An antibody Fv against a DUF5615 domain-containing protein

The target was a DUF5615 domain-containing protein from the Bacteroidota/Chlorobiota group, possibly a single domain of it.

Target sequence: MNWLVDAQLPPHLCKWLKIKGDYCIHVSELPSGIQLPDETLWQYAKKENLIIISKDRDFFDFSILRGSPPQILYINVGNCSNDRLLKIMNHVWKETIKAFAAGNSLVIITQSGIQKF

Starting antibody Fv: VH: DVQLQESGPSLVKPSQTLSLTCSVTGDSTRVPAWSWIRKFPGNRLEYMGYVQVLDGTKYNPSLKSRISITRDTSKNQYYLDLNSVTTEDTATYYCANNNLDYWGQGTLVTVSA VL: DIVLTQSPATLSVTPGNSVSLSCRASQSIEKYLHWYQQKSHESPRLLIKAASERFSGIPSRFSGSGSGTDFTLSINSVETEDFGMYFCQQVDDKLPTFGGGTKLEIK

Here is the predicted structure of the unmutated complex.
């Protein structure tokens, strides 16, 4: 799977995804990437067939209104350390990947698990 | 498949609050948000807003100070409150899912003195 | 706000003939446009998603085309059950807006 990691998430998350064998780009790696509007990132991810990982409600709302593509992984775990975030993601990752492979447009990661739509 | 049914008063006086309920049956666990839409006399449709699974809302700016959309997950019900109505709010009101591919039957609400 | 202009407002057609309904957007919405049918005393029915993707269960005589600002719903060989209102709806803005509708009526 191919991923676009939003600016509010750590670039280390891309390293974690690449170790799993996936393609990943963090928004900071794009020209002017951190300053790009969410609409531009949405269209980029759609064109490049990337799944967006974000804490940003705008991508969640776009998914609600527009559907996929792109598919959205919405992080709703509150403020936590990067180590805590990766621990949560490791715990749910098999189920998360299965949901996207089955064609789910939106997956929400919470402290207690995932919700898929 | 989901089924939706609107309920509430058919007549509301000006300046009052219009309150409607959307009751949802069937498999709603895959629906991330629920919408309210209205159709005015003369066949104009207006999207009013939605409430999503995390209780966030988004409202039509033309209604922003008057509208509230809420939910009760235990009852699988979704609510529209529209404050300070006028005769211009006379319309058929629909609830729908986020994709607007499942719609309720619609309920006509007349605002009249 | 994105304004959708539908034309004509009313279209009279003899069953068996084909028609095209127009929807024009005030700015580019790419393919983020849906088409709905609403018959008298019924709720709106989704016909076409994303400008051209026929929704499940919709007859093949319905087709959509266009992108950007100009969109067309085509009905090949109109049947008597097709008469009613047709609406376009955009989703490219943060909230949907609808066109003013086209009434398809028997000639």
């Amino acid at each position: 799977m191919n991923w676009l990691v939003d600016a509010q998430l750590p670039p280390h998350l891309c390293k974690w995804l690449k170790i799993k064998g996936d393609y990943c780009i963090h928004v900071s790696e794009l020209p002017s990437g951190i300053q790009l509007p969410d609409e531009t990132l949405w269209q980029y991810a759609k064109k490049e067939n990337l799944i967006i990982i974000s804490k940003d409600r705008d991508f969640f709302d776009f998914s609600i209104l527009r559907g996929s593509p792109p598919q959205i992984l919405y992080i709703n775990v509150g403020n936590c350390s990067n180590d805590r975030l990766l621990k949560i993601m490791n715990h749910v990752w098999k189920e998360t990947i299965k949901a996207f492979a089955a064609g789910n447009s939106l997956v929400i990661i919470t402290q207690s698990g995932i919700q898929k739509f | 498949d989901v089924q939706l049914q609107e309920s509430g008063p058919s007549l509301v006086k000006p300046s009052q609050t219009l309150s409607l309920t959307c009751s949802v049956t069937g498999d709603s666990t895959r629906v991330p948000a629920w919408s309210w839409i209205r159709k005015f006399p003369g066949n104009r449709l207006e999207y009013m807003g939605y409430v999503q699974v995390l209780d966030g809302t988004k409202y039509n700016p033309s209604l922003k100070s008057r509208i509230s959309i809420t939910r009760d997950t235990s009852k699988n019900q979704y609510y529209l409150d529209l404050n300070s109505v006028t005769t211009e709010d006379t319309a058929t009101y629909y609830c729908a899912n986020n994709n607007l591919d499942y719609w309720g039957q619609g309920t006509l609400v007349t605002v009249s003195a | 706000d994105i304004v959708l202009t539908q034309s004509p407002a009313t279209l009279s057609v003899t069953p068996g003939n084909s028609v095209s309904l127009s929807c024009r957007a005030s700015q580019s919405i790419e393919k983020y446009l849906h088409w709905y049918q609403q018959k008298s005393h019924e709720s709106p029915r989704l016909l076409i998603k994303a400008a051209s993707e026929r929704f499940s269960g919709i007859p093949s005589r319905f087709s959509g085309s266009g992108s950007g600002t100009d969109f067309t719903l085509s009905i090949n060989s109109v049947e008597t059950e097709d008469f009613g209102m047709y609406f376009c709806q955009q989703v490219d803005d943060k909230l949907p807006t609808f066109g003013g509708g086209t009434k398809l009526e028997i000639k």

The site combined a helical surface, including Trp42, Gln43 and much of the stretch from Arg57 to Arg66, with strands carrying Tyr74, Ile108 and Phe117. Numbering runs sequentially along each chain. Binder residues are marked VH or VL, and unmarked residues belong to the target. All structures and binding effects here were predicted by a model, and none is an experimental finding.

1. Changing VL lysine 94 to leucine, in CDR-L3, was predicted to enhance affinity over the starting design. The lysine had only grazed Leu65, whereas the leucine settled against Asp61 and Phe62. A branched, nonpolar side chain probably filled this spot better than a flexible, charged one. This candidate became the working design.

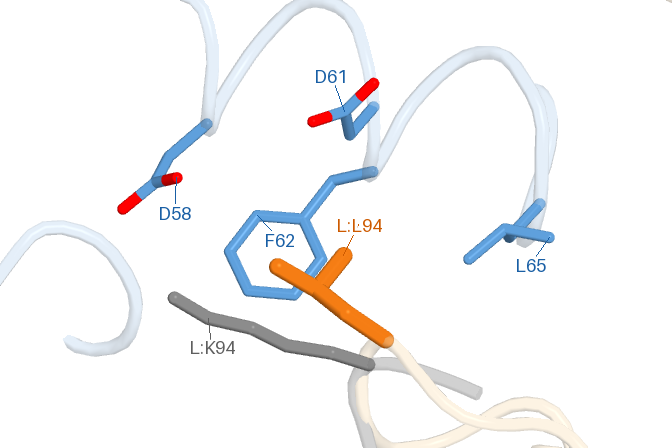
VL lysine 94 to leucine near Asp58, Asp61, Phe62 and Leu65, with the old side chain gray, the new one orange and target residues blue. Dashes in these pictures mark polar contacts in a single prediction; the text counts only contacts that most of the models share.

2. With VH proline 32 changed to glutamate, in CDR-H1, modelled binding appeared greatly diminished. Both residues lay against Ile64 and Phe117, but VH Tyr50 lost its contact with Ile64. Burying a charge against nonpolar groups is costly, and the proline may also have held the loop in shape. The proline stayed.

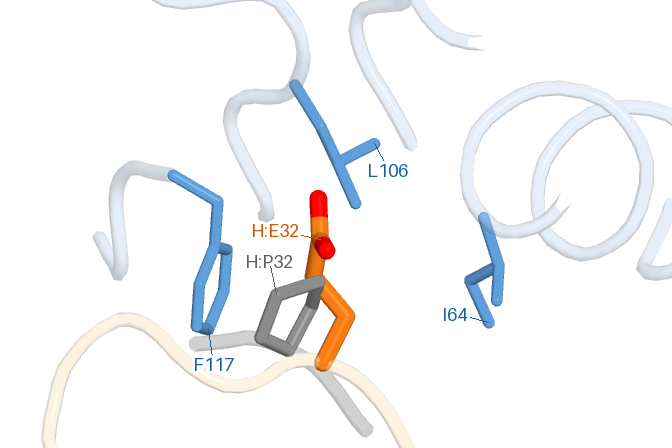
VH proline 32 to glutamate, with Ile64, Leu106 and Phe117.

3. Compared with the working design, the candidate changing VH glutamine 52 to aspartate, in CDR-H2, showed a predicted gain in affinity. The glutamine had rested on Phe60 and Ile64, while the aspartate kept Phe60 and formed a salt bridge with Arg57. That pairing apparently outweighed the nearby negative charge of Asp61 and the loss of both the VH Leu54 contact with Asn76 and the VH Thr57 backbone hydrogen bond to Arg57. The change was carried forward.

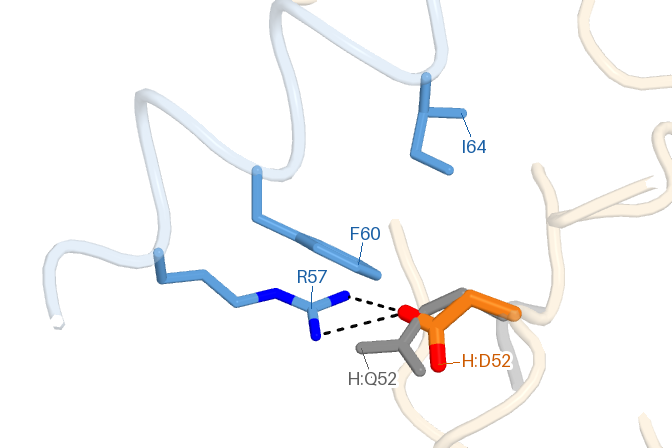
VH glutamine 52 to aspartate, with Arg57, Phe60 and Ile64.

4. The candidate changing VH valine 31 to isoleucine, in CDR-H1, ranked about level with the working design for predicted binding. Either side chain merely brushed Phe117, so the extra carbon seemed to bury little. The valine was retained.

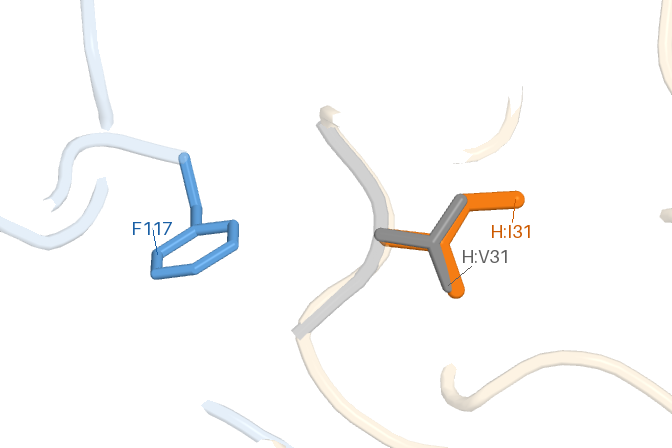
VH valine 31 to isoleucine, with Phe117.

5. Changing VL tyrosine 32 to phenylalanine, in CDR-L1, left a weaker predicted binder. The ring still leaned on Arg66, but the hydrogen bonds to Trp42 and Gln43 disappeared with the hydroxyl. A new contact between VL Glu30 and Gln43 did not compensate, suggesting that the hydroxyl mattered. The tyrosine stayed.

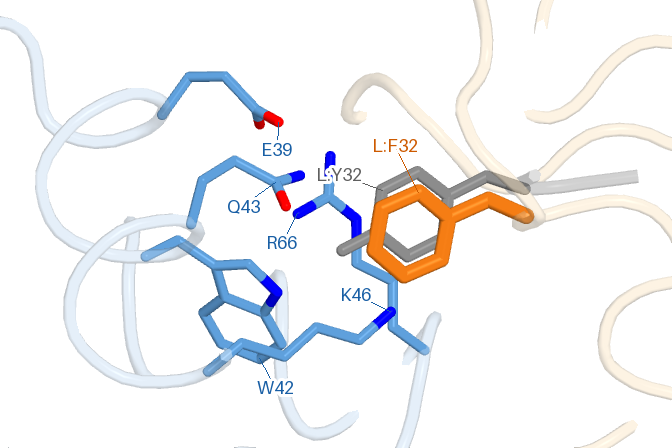
VL tyrosine 32 to phenylalanine, with Glu39, Trp42, Gln43, Lys46 and Arg66.

6. Changing VH tyrosine 50 to lysine, in CDR-H2, sharply reduced computed affinity. The tyrosine had hydrogen-bonded to Asp61 while covering Ile64 and Leu65. The lysine made a salt bridge with Asp61, but gave up that cover and brought positive charge near Arg57. Leu65 also traded its contact with VL Leu94 for one with VL Val91. An ion pair was apparently a poor substitute for the ring, and the change was dropped.

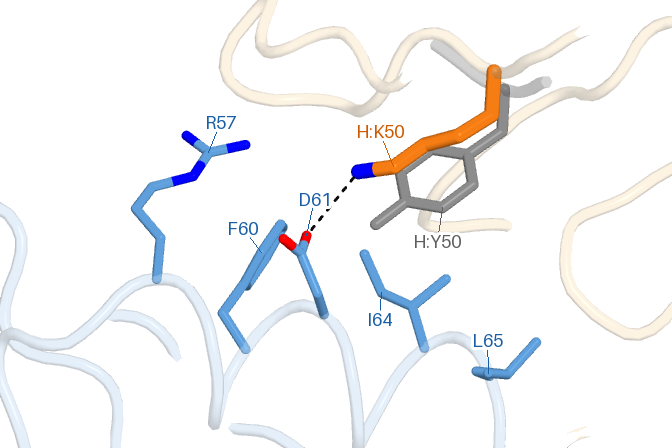
VH tyrosine 50 to lysine, with Arg57, Phe60, Asp61, Ile64 and Leu65.

7. With VH alanine 33 changed to tyrosine, in CDR-H1, predicted binding fell steeply. The alanine had touched Ile64, and the tyrosine reached Leu65 as well. Elsewhere, VH Val53 met Phe60 and VL Glu30 paired with Lys46. However, VH Tyr50 lost its hydrogen bond to Asp61, and VH Asn98 lost both its packing against Ile64 and its hydrogen bond to that residue's backbone. The bulky ring probably crowded its neighbours out of position. The alanine was kept.

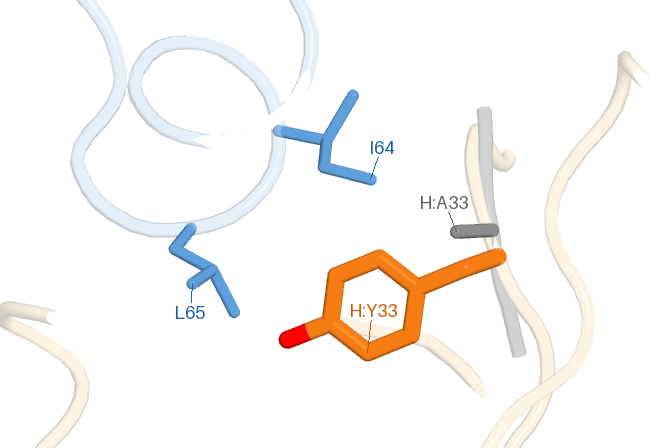
VH alanine 33 to tyrosine, with Ile64 and Leu65.

8. Relative to the working design, changing VH leucine 54 to aspartate, in CDR-H2, brought a predicted loss of affinity. The leucine had nestled among Phe60, Tyr74 and Ile108, whereas the aspartate hydrogen-bonded to Asn76. Although VH Asp52 no longer sat close to Asp61, leaving the hydrophobic patch uncovered probably cost more. The leucine remained.

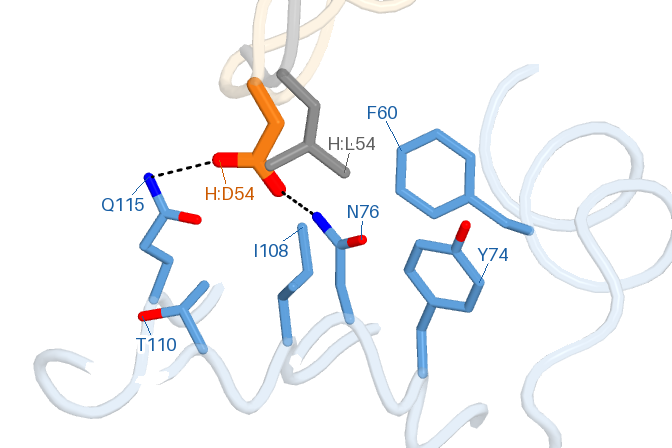
VH leucine 54 to aspartate, with Phe60, Tyr74, Asn76, Ile108, Thr110 and Gln115.

9. The candidate changing both VH lysine 58 to arginine, in CDR-H2, and VL aspartate 92 to tyrosine, in CDR-L3, ranked above the working design for predicted binding. The lysine had formed a salt bridge with Asp61, and the arginine's broader charged group engaged Asp58 too. VL Tyr92 gave up the aspartate's salt bridge with Arg66 but kept the backbone hydrogen bond to it, and lay against Glu39 where like charges had faced each other. VL Glu30 also gained packing against Gln43. Either change could have supplied the benefit, and both entered the working design.

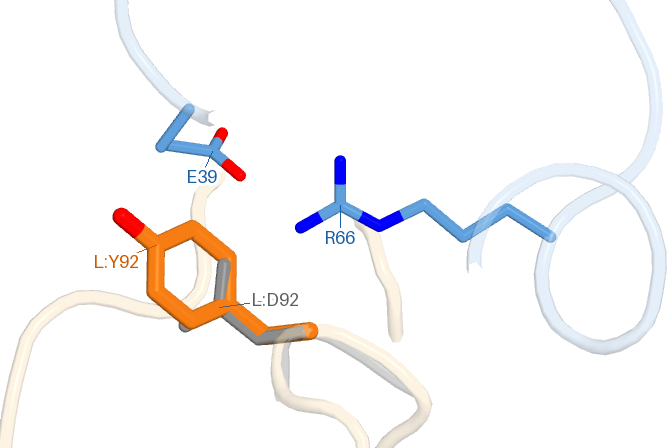
VL aspartate 92 to tyrosine, with Glu39 and Arg66.

10. Changing VH arginine 30 to asparagine, in CDR-H1, together with VH asparagine 99 to arginine, in CDR-H3, left an about equally good predicted binder. At VH position 30, faint contacts with Asn104 and Phe117 shrank to Phe117 alone. VH Asn99 had skimmed Ile64, and its replacement lay against Gly67. Both positions seemed peripheral, and neither change was kept.

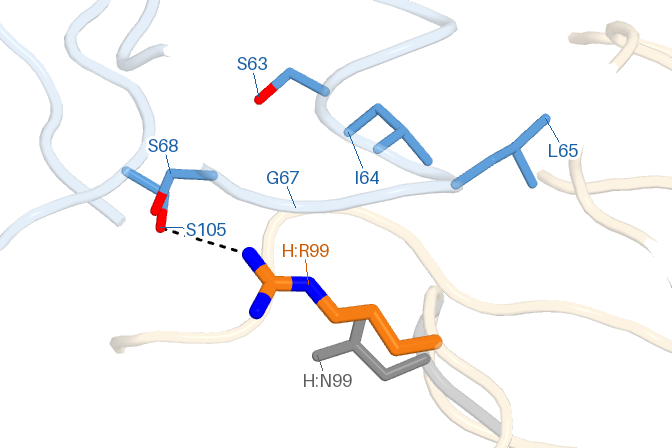
VH asparagine 99 to arginine, with Ser63, Ile64, Leu65, Gly67, Ser68 and Ser105.

11. Pairing VH arginine 30 to asparagine with VL glutamate 30 to tyrosine, in CDR-L1, was roughly neutral for computed affinity. VH Asn30 only grazed Lys116 and Phe117. VL Tyr30 still rested on Gln43 and removed a negative charge near Glu39, but lacked the glutamate's hydrogen bond to Gln43. These effects may have cancelled, and the working design stood.

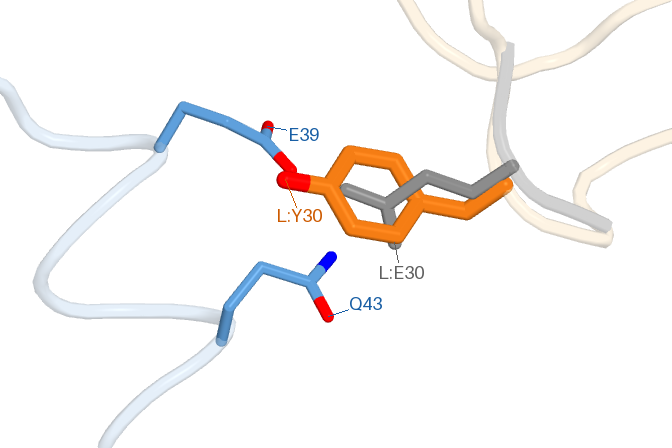
VL glutamate 30 to tyrosine, with Glu39 and Gln43.

12. With VL tyrosine 92 changed to tryptophan, modelled binding appeared essentially unaffected. Both rings lay against Glu39, and the backbone hydrogen bond to Arg66 persisted, while VL Glu30 lost its packing against Gln43. The larger ring seemed to add nothing useful, so the tyrosine stayed.

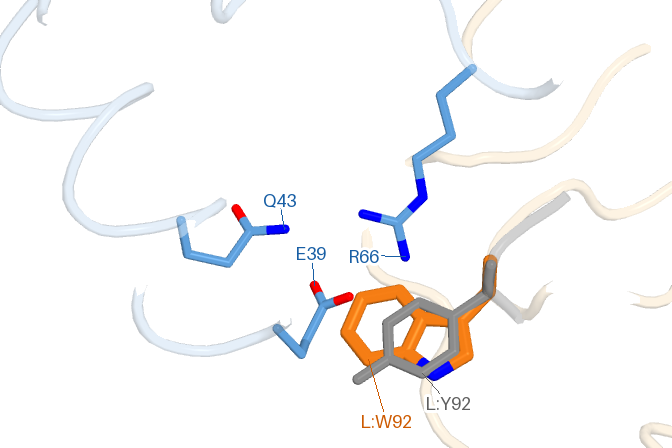
VL tyrosine 92 to tryptophan, with Glu39, Gln43 and Arg66.

13. Compared with the working design, changing VL lysine 31 to aspartate, in CDR-L1, gave little change in predicted affinity. The lysine had no lasting contact with the target. The aspartate formed a salt bridge with Lys46, but VL Glu30 lost its hydrogen bond to Gln43, perhaps offsetting the gain. The change was not adopted.

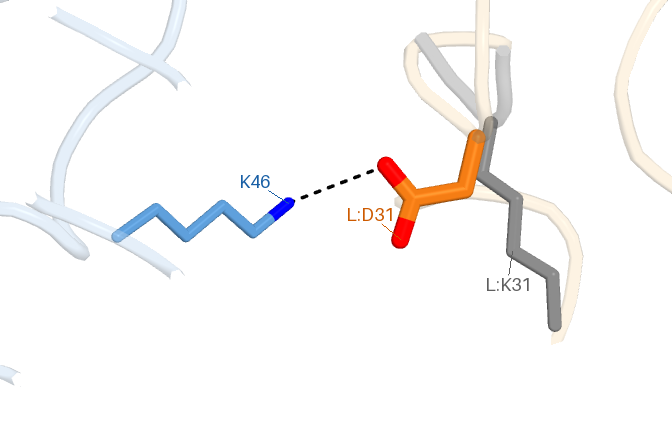
VL lysine 31 to aspartate, with Lys46.

14. The candidate combining VH valine 31 to isoleucine with VH asparagine 99 to arginine ranked about equal to the working design for predicted binding. The isoleucine again just brushed Phe117. In place of the asparagine's slight touch on Ile64, the arginine lay along Arg66 and hydrogen-bonded to its backbone. The contacts did not explain why this brought no gain. Neither change was kept.

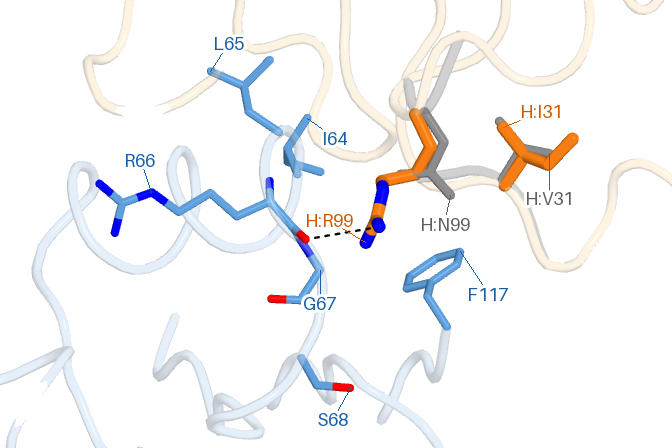
VH asparagine 99 to arginine and VH valine 31 to isoleucine, with Ile64, Leu65, Arg66, Gly67, Ser68 and Phe117.

15. Changing VL glutamate 30 to tyrosine on its own left the binder about as strong in the predictions. As in candidate 11, packing against Gln43 survived, while the hydrogen bond to it and the like-charge approach to Glu39 both vanished. This supported the idea of an even trade, and the glutamate stayed.

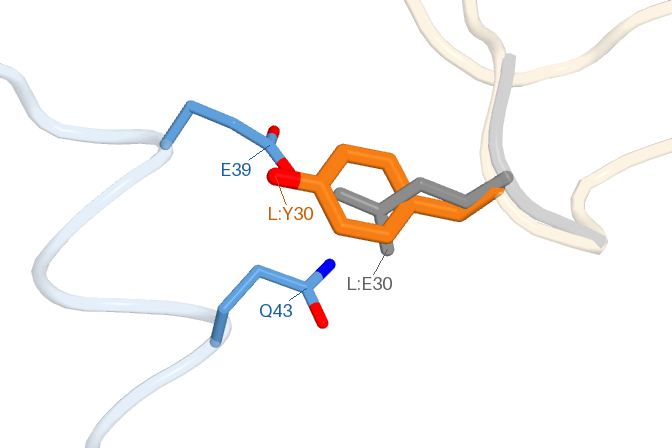
VL glutamate 30 to tyrosine, with Glu39 and Gln43.

16. Changing VH arginine 58 to glutamate was predicted to reduce affinity. The salt bridges with Asp58 and Asp61 were lost, and the glutamate pressed its negative charge close to Asp61. Together with the earlier lysine and arginine, this suggested that the acidic patch preferred a positive partner. The arginine was retained.

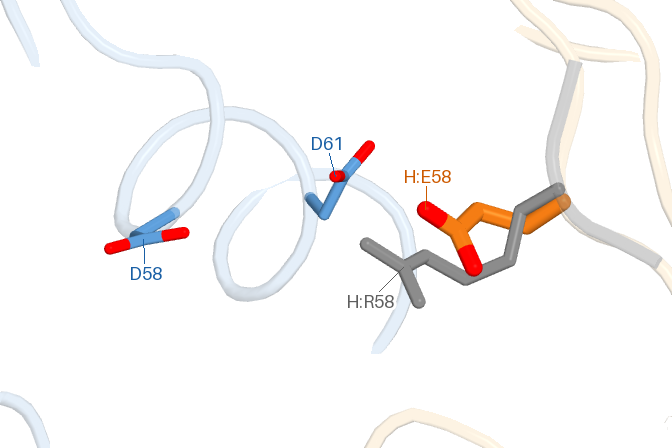
VH arginine 58 to glutamate, with Asp58 and Asp61.

The best design overall was candidate 9, which carried VL lysine 94 to leucine, VH glutamine 52 to aspartate, VH lysine 58 to arginine and VL aspartate 92 to tyrosine. Its predicted binding was far better than that of the starting design, and its interface was modelled with confidence.

Final sequence: VH: DVQLQESGPSLVKPSQTLSLTCSVTGDSTRVPAWSWIRKFPGNRLEYMGYVDVLDGTRYNPSLKSRISITRDTSKNQYYLDLNSVTTEDTATYYCANNNLDYWGQGTLVTVSA VL: DIVLTQSPATLSVTPGNSVSLSCRASQSIEKYLHWYQQKSHESPRLLIKAASERFSGIPSRFSGSGSGTDFTLSINSVETEDFGMYFCQQVYDLLPTFGGGTKLEIK

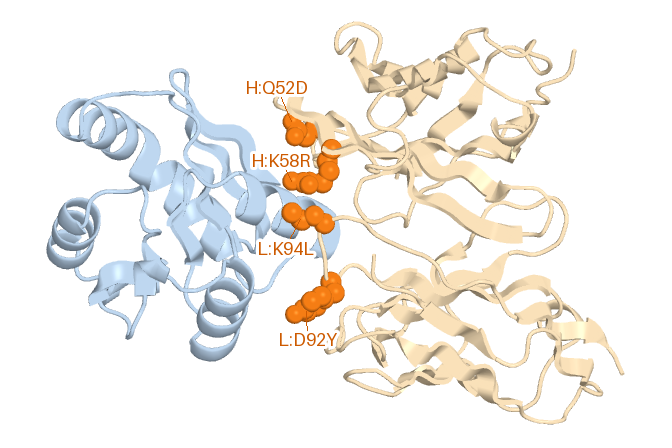
The whole final complex, with the target pale blue, the binder pale orange and side chains that differ from the start as orange spheres.

Against this target, the predictions favored nonpolar cover for the hydrophobic surface: VH Pro32 and a small VH Ala33 at Ile64, VH Leu54 among Phe60, Tyr74 and Ile108, and VL Leu94 beside Phe62 and Leu65. They favored tyrosine where a ring could pack and also hydrogen-bond, at VH 50 toward Asp61 and at VL 32 toward Trp42 and Gln43. Charges fared best when matched, with VH Asp52 facing Arg57 and VH Arg58 facing Asp58 and Asp61. Tyrosine and tryptophan served about equally at VL 92, although the benefit of a ring there was never isolated. The changes tried at VH 30, 31 and 99 and at VL 30 and 31 made little difference. The predictions argued against charged replacements at VH 32, 50 and 54, bulk at VH 33, an acid at VH 58 and removal of the VL Tyr32 hydroxyl.